Engineer: The target is the Stage 0 sporulation protein A homolog from Eubacteriales, possibly one domain of it: MNRVLIVEDDTLLNTTLAYHLQGRGMGTESAFCCREAREKLGVLRYDLVILDVNLPDGDGFTLCKQIQQEWKTAVIFLTANDLEKDVLKGYDLGAADYVTKPFSIQIFLKKTERLMQLISPAKERAEDGYEDEALRIGLESMSASYCGRDIPFTPLEYRLLGIFIHNPGIVLTRQKLLERLWDDQGNFVDEHTLTTVISRMRGKLEGSHPYIKTVYGMGYLWNAKSGRSDG

The starting nanobody, numbered sequentially along its chain, is: QVKLQQSGGGLVQPGGSLRLSCAASESISGVNVMGWYRQAPGNQRELVATISESGLTRYADSVKGRFTISRDNAKNTVYLQMNNLEPGDTAVYYCNLRVFTESGRPLEYWGQGTQVTVSS

Predicted complex (target, then binder):
Amino acid sequence: MNRVLIVEDDTLLNTTLAYHLQGRGMGTESAFCCREAREKLGVLRYDLVILDVNLPDGDGFTLCKQIQQEWKTAVIFLTANDLEKDVLKGYDLGAADYVTKPFSIQIFLKKTERLMQLISPAKERAEDGYEDEALRIGLESMSASYCGRDIPFTPLEYRLLGIFIHNPGIVLTRQKLLERLWDDQGNFVDEHTLTTVISRMRGKLEGSHPYIKTVYGMGYLWNAKSGRSDG
Amino acid sequence: QVKLQQSGGGLVQPGGSLRLSCAASESISGVNVMGWYRQAPGNQRELVATISESGLTRYADSVKGRFTISRDNAKNTVYLQMNNLEPGDTAVYYCNLRVFTESGRPLEYWGQGTQVTVSS
């Protein structure tokens, strides 16, 4: 079940949004201020936060930055007008969408459902592993082989492999990798550890094909051999 | 300067029970969450349970139904009641406090750790 946190001080609007989202099979929680939102985000997991920019004890801009930094949860802003929307877009907070008040409940629901489909299909379609003629990786089984020879990856190395395999051909910056390795379980990896782990993984994958490529000045990418590219 | 003082722990037979406690040295200003993490040798530190000031809780799947987290806000103390202990629960248990500021990363505090050993 997809879970949504609604952060909106207007009680009628908040409960109306909750009612309609629940009617679409989503779990909802309501927060009527920044304090309540932070408390719930600190304990519970959410797939989406609906966030009013204007809240009685702070602004949604500041809370959105914290959400992106600490919980990496998708955010839809509720904005008072198009000017406010344009200002928020200019700050590039990484919000998934914007809805300007007043708005149609049906338009809001359509935007929310579209976003949930984008999130859910990616999660559901995530490959359990990677396979080509030489390399086989099973993420769930935590097994790997190269040309039939077992590769002893550590649990942290499998987590990094999962990030790479699920983002084939995408350049992942060091900052993004560090952020992805910080999960809701409090596990973390520092920058020096990341460098060391990448080096060890490359050593274990040594062969004629560079599976993990450095893009100088930017980060790393998974260089898959499969026909996943359309060219 | 907040310090977390842990107590409890020790050696127990499978199926036994233990209670852990952790007291913060002073009242905590701001939105906060307290919790318990554990680390077995060779493993990453993992979440066991968390609880907010208002009593919202979250448990790791491996301890659901066996462990109960609770909190006394007046004493700045969090508790973990561990029932039906299994050898897989053997670990060093760490108290955690996160204090969420209006901006920036949360302030985070850790207790000193306490050993829980479940004999096999």

Analyst: All structures and binding effects discussed here are computed predictions, and none is measured.

Engineer: What happens with S to T at position 54, T to P at position 101 and E to P at position 102?

Analyst: The variant ranks far worse than the start. Originally, S54 in CDR2 hydrogen-bonds to target E39, while T101 and E102 in CDR3 make backbone hydrogen bonds to target Q66 and R38, respectively. The variant has no reliable placement on the target. Consecutive prolines may restrict the loop too much, but no single replacement can be blamed.

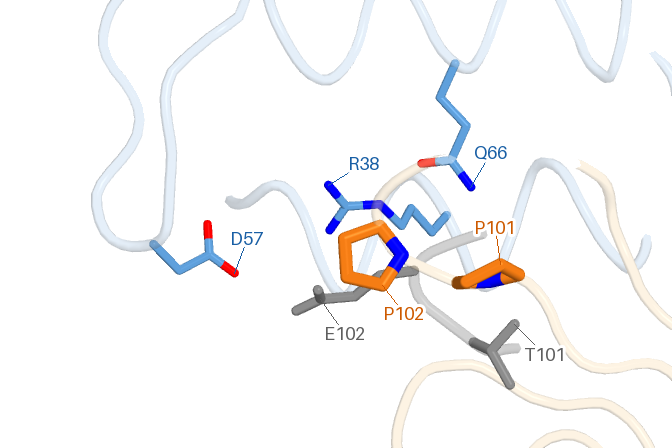
Prolines replace T101 and E102 near target R38, D57 and Q66, with old side chains gray, new ones orange and target residues blue. Here and below, any dashes link polar atoms that lie close in one sampled model; some don't hold up in repeat predictions, and the text doesn't count them.

Engineer: How about G to R at position 30, S to G at position 54 and F to V at position 100?

Analyst: Predicted binding is greatly reduced. In the start, G30 in CDR1 only grazes target R35, S54 bonds to target E39, and F100 in CDR3 rests against target G42 and W71. The new contacts are uncertain. Losing a hydroxyl or an aromatic ring could hurt, as could bringing a positive charge near R35.

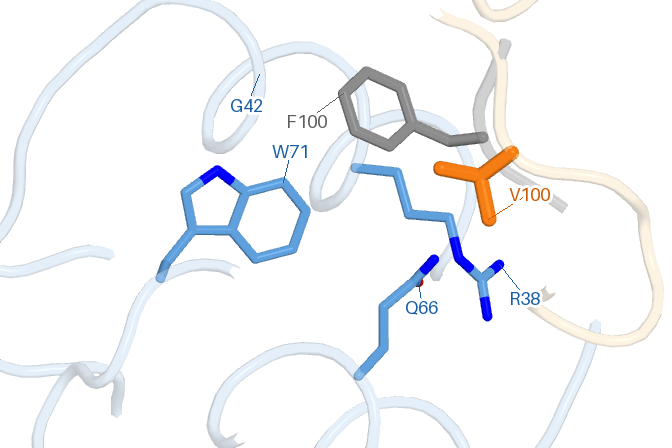
F to V at position 100, overlaid on the earlier pose beside target R38, G42, Q66 and W71.

Engineer: And V to G at position 33 alone?

Analyst: It ranks far worse. V33 in CDR1 lies against target G42 and V43, and without it no dependable binding arrangement emerges. Glycine has no side chain, so it probably leaves a gap over this nonpolar patch of helix and may loosen the loop.

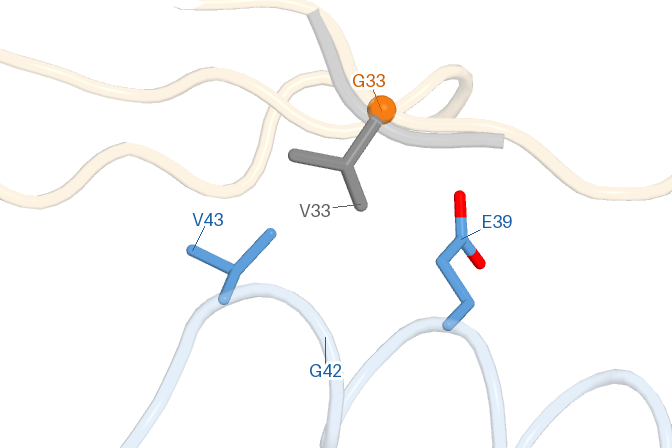
V to G at position 33, overlaid on the earlier pose beside target E39, G42 and V43.

Engineer: What does P to N at position 106 do?

Analyst: Predicted binding is reduced. P106 in CDR3 sits against target E70, whereas the asparagine variant cannot be placed with confidence. A polar amide may fit this spot less well than the compact ring.

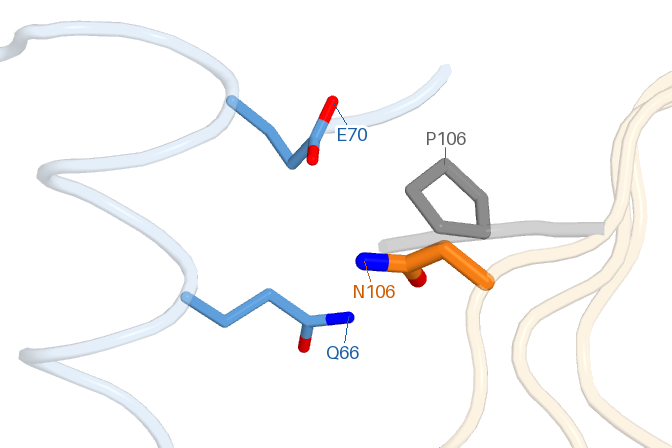
P to N at position 106, overlaid on the earlier pose beside target Q66 and E70.

Engineer: What about L to F at position 56?

Analyst: That ranks worse than the start. L56 in CDR2 nestles against target K40 and V43, and the phenylalanine's contacts are unresolved. Both side chains are hydrophobic, which suggests that size and shape matter here too.

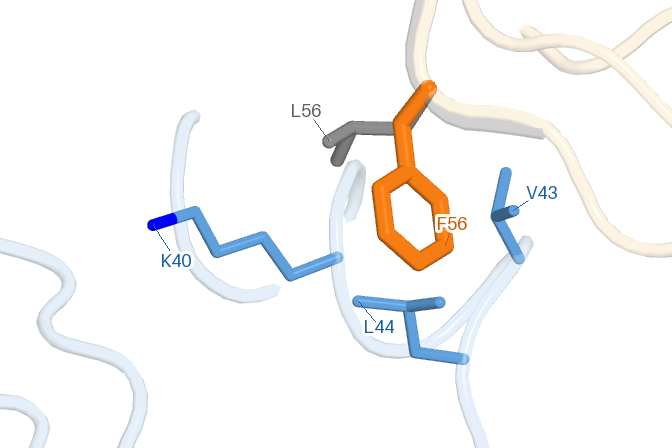
L to F at position 56, overlaid on the earlier pose beside target K40, V43 and L44.

Engineer: How does T to D at position 101 fare?

Analyst: Predicted binding is sharply reduced. T101 makes a backbone hydrogen bond to target Q66, and the variant has no trustworthy pose. Aspartate could in principle keep that bond, so the cost may come from bringing its charge into the interface.

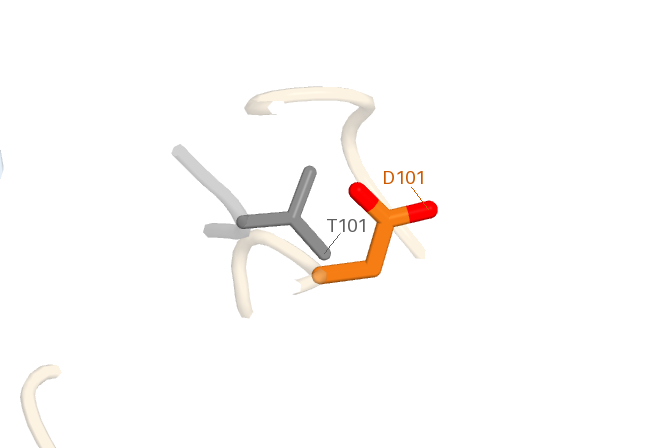
T to D at position 101, overlaid on the earlier pose with no target residue close enough to draw.

Engineer: And R to I at position 98?

Analyst: The variant ranks far worse. R98 in CDR3 only brushes target G186, outside the main site, and the isoleucine variant's placement is uncertain. So faint a contact does not explain the loss.

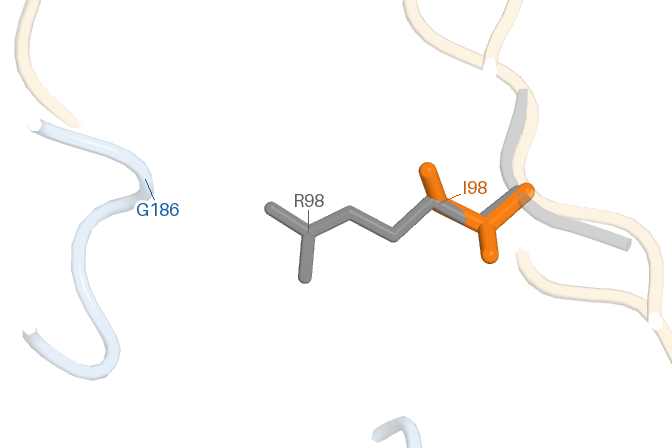
R to I at position 98, overlaid on the earlier pose beside target G186.

Engineer: What comes of S to R at position 54, E to Y at position 102 and S to A at position 103?

Analyst: Together they leave predicted binding greatly reduced. In the start, S54 bonds to target E39, E102 has a backbone bond to target R38, and S103 skims target T62. No clear pose remains. Arginine could pair with E39 by charge but may be too long for serine's place, though its effect cannot be separated from the others.

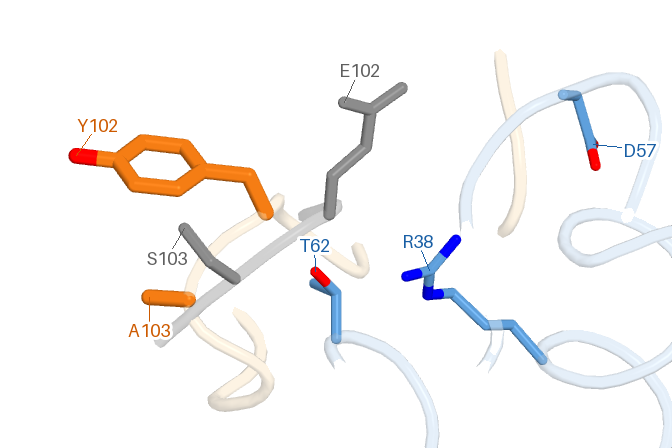
E to Y at position 102 and S to A at position 103, overlaid on the earlier pose beside target R38, D57 and T62.

Engineer: How about E to I at position 53?

Analyst: It ranks worse, so the start is still the current lead. E53 in CDR2 has only marginal contact with target E39, and the isoleucine's contacts are unclear. Removing an acid near target R35 may sacrifice some electrostatic attraction.

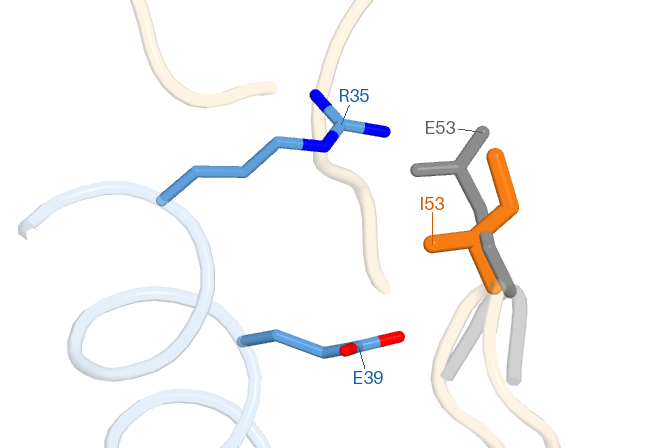
E to I at position 53, overlaid on the earlier pose beside target R35 and E39.

Engineer: What about G to S at position 30, R to K at position 98 and T to P at position 101?

Analyst: Predicted binding is improved, and all three carry forward into the current lead. S30 grazes target R35 as glycine did, K98 has no persistent target contact, and P101 keeps the backbone bond to target Q66. Binder S29 also gains a backbone hydrogen bond to R35. Removing a glycine and adding a proline may steady the loops while lysine preserves the charge, but none can be credited alone. P101 also appeared in the first variant, so it is tolerated in at least some combinations.

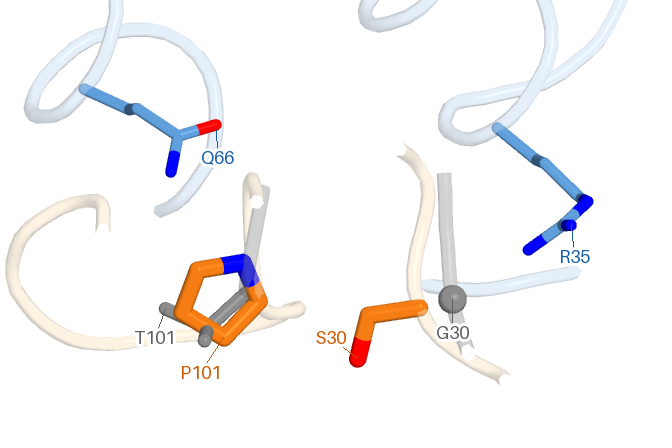
T to P at position 101 and G to S at position 30, with target R35 and Q66.

Engineer: From there, what does T to V at position 57 do?

Analyst: Predicted binding is essentially unchanged, and the current lead keeps T57. Either CDR2 residue only brushes target V43 and L44. Their shapes are similar, and the hydroxyl seems to contribute little.

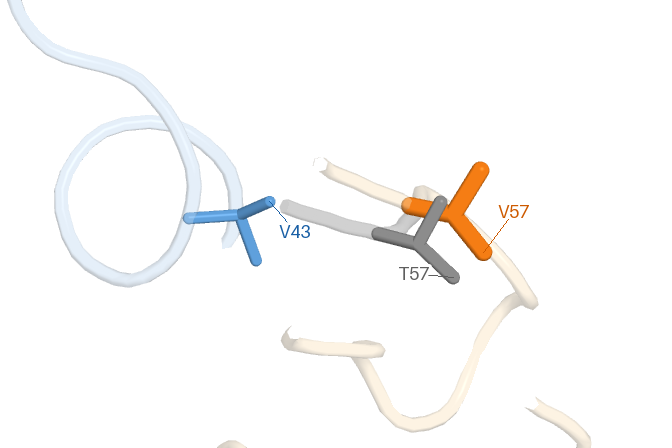
T to V at position 57, with target V43.

Engineer: And S to T at position 54, L to V at position 56 and P to L at position 106?

Analyst: This ranks far worse. In the current lead, S54 bonds to target E39, L56 lies against target K40, V43 and L44, and P106 meets target E70. The variant cannot be positioned reliably. Valine may lack leucine's reach, and threonine may crowd E39. Every variant replacing S54 has ranked far worse, though always with other replacements present.

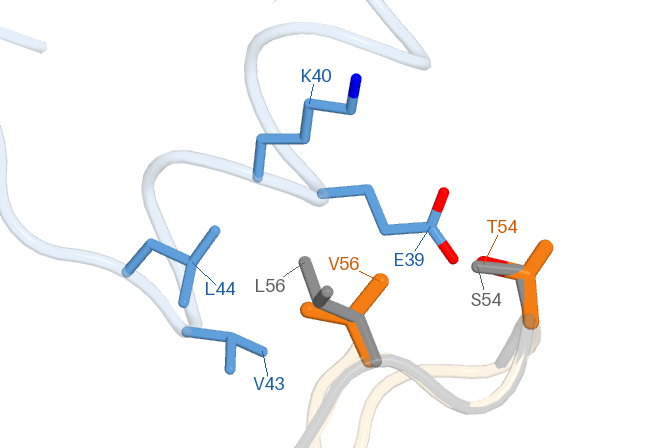
L to V at position 56 and S to T at position 54, overlaid on the earlier pose beside target E39, K40, V43 and L44.

Engineer: What happens with S to R at position 29, R to Y at position 58 and G to T at position 104?

Analyst: Predicted binding is strongly reduced. Beforehand, S29 has its backbone bond to target R35, R58 rests on target V43 and R45, and G104 lightly touches target Q66. The new arrangement is uncertain. Tyrosine removes a like-charge pairing with R45, but any benefit may be outweighed by altered packing, repulsion between binder R29 and target R35, or crowding at position 104.

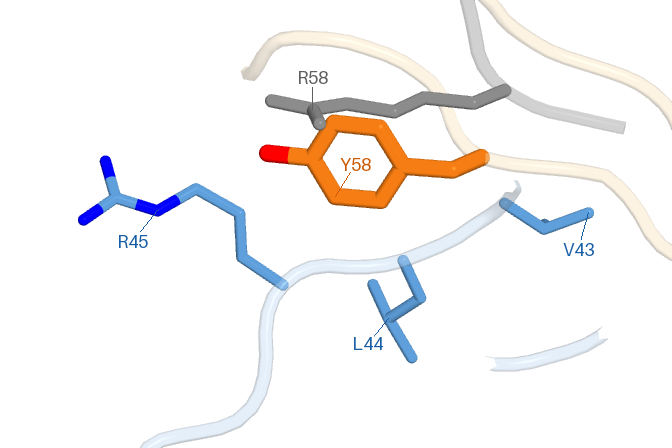
R to Y at position 58, with target V43, L44 and R45.

Engineer: How does E to N at position 53 fare?

Analyst: It ranks far worse. In the current lead, E53 forms a salt bridge with target R35. Neutral asparagine cannot supply that pairing, and no convincing pose appears. Together with the isoleucine result, this suggests that the negative charge matters.

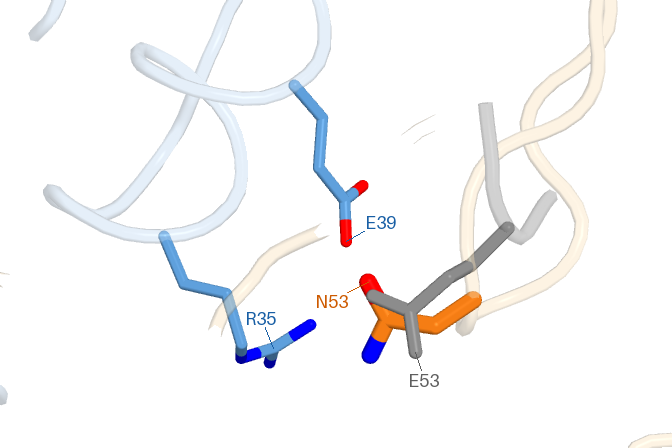
E to N at position 53, with target R35 and E39.

Engineer: What about P to A at position 106?

Analyst: Predicted binding is greatly improved, and A106 joins the current lead. It still sits against target E70 and adds a backbone hydrogen bond to it, while binder G104 gains one to target Q66. Alanine has the backbone NH that proline lacks, which plausibly allows the bond to E70. Asparagine has that NH too and ranks worse than proline in the starting design, so a small side chain probably matters as well.

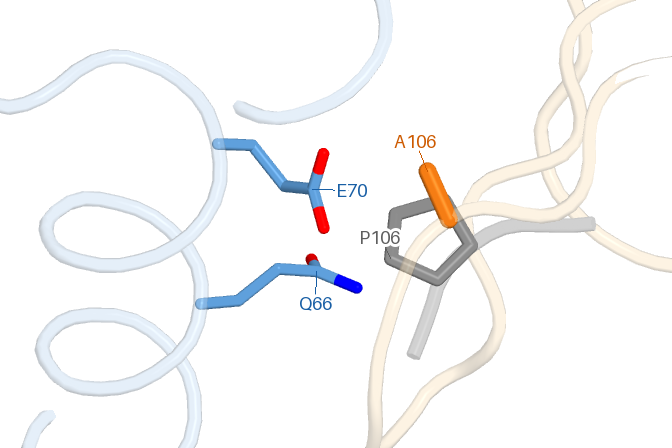
P to A at position 106, with target Q66 and E70.

Engineer: And A to H at position 106?

Analyst: That ranks worse, so alanine stays. Histidine keeps the backbone bond and packing with target E70 and adds another hydrogen bond to it. Binder R58 and R105 also gain bonds to the backbones of target V43 and Q69, respectively. These contacts do not explain the decline, although burying a larger polar group might cost more than the bonds return.

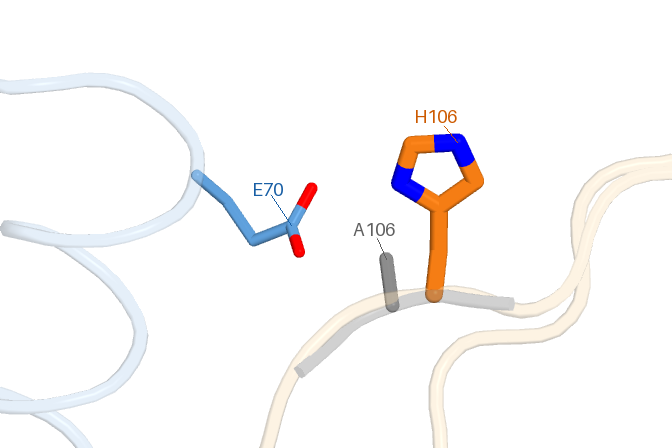
A to H at position 106, with target E70.

Engineer: Which design ranks best overall?

Analyst: The one carrying S30, K98, P101 and A106, which ranks far better than the start and has a confidently predicted interface: QVKLQQSGGGLVQPGGSLRLSCAASESISSVNVMGWYRQAPGNQRELVATISESGLTRYADSVKGRFTISRDNAKNTVYLQMNNLEPGDTAVYYCNLKVFPESGRALEYWGQGTQVTVSS

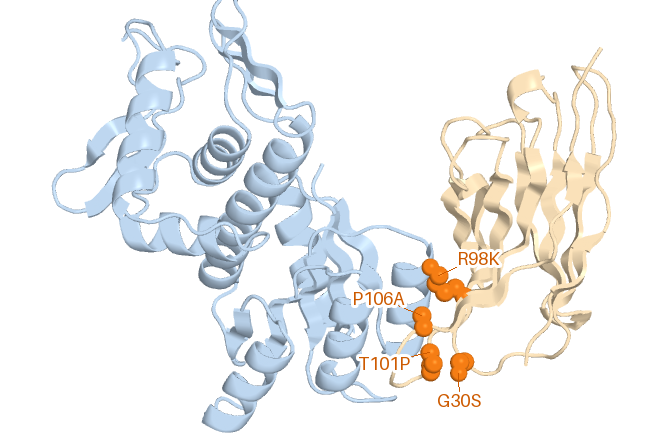
The whole final complex, with the target pale blue, the binder pale orange and side chains that differ from the start as orange spheres.

Engineer: What does this target want from a binder?

Analyst: Along the target helix from R35 to V43, the predictions favor an acid at binder position 53 facing R35, small hydroxyl groups at 52 and 54 for E39, and aliphatic packing from V31, V33 and L56. In CDR3, they favor keeping aromatic F100 against target G42 and W71, with a loop that offers backbone hydrogen bonds to target R38, Q66 and E70. Alanine at 106 is the clearest single gain, whereas the cases for positions 31, 52, 54 and 100 rest on contacts or combined replacements. The predictions argue against glycine at 33, neutral residues at 53, phenylalanine at 56, isoleucine at 98, aspartate at 101 and larger polar side chains at 106, even when they add hydrogen bonds.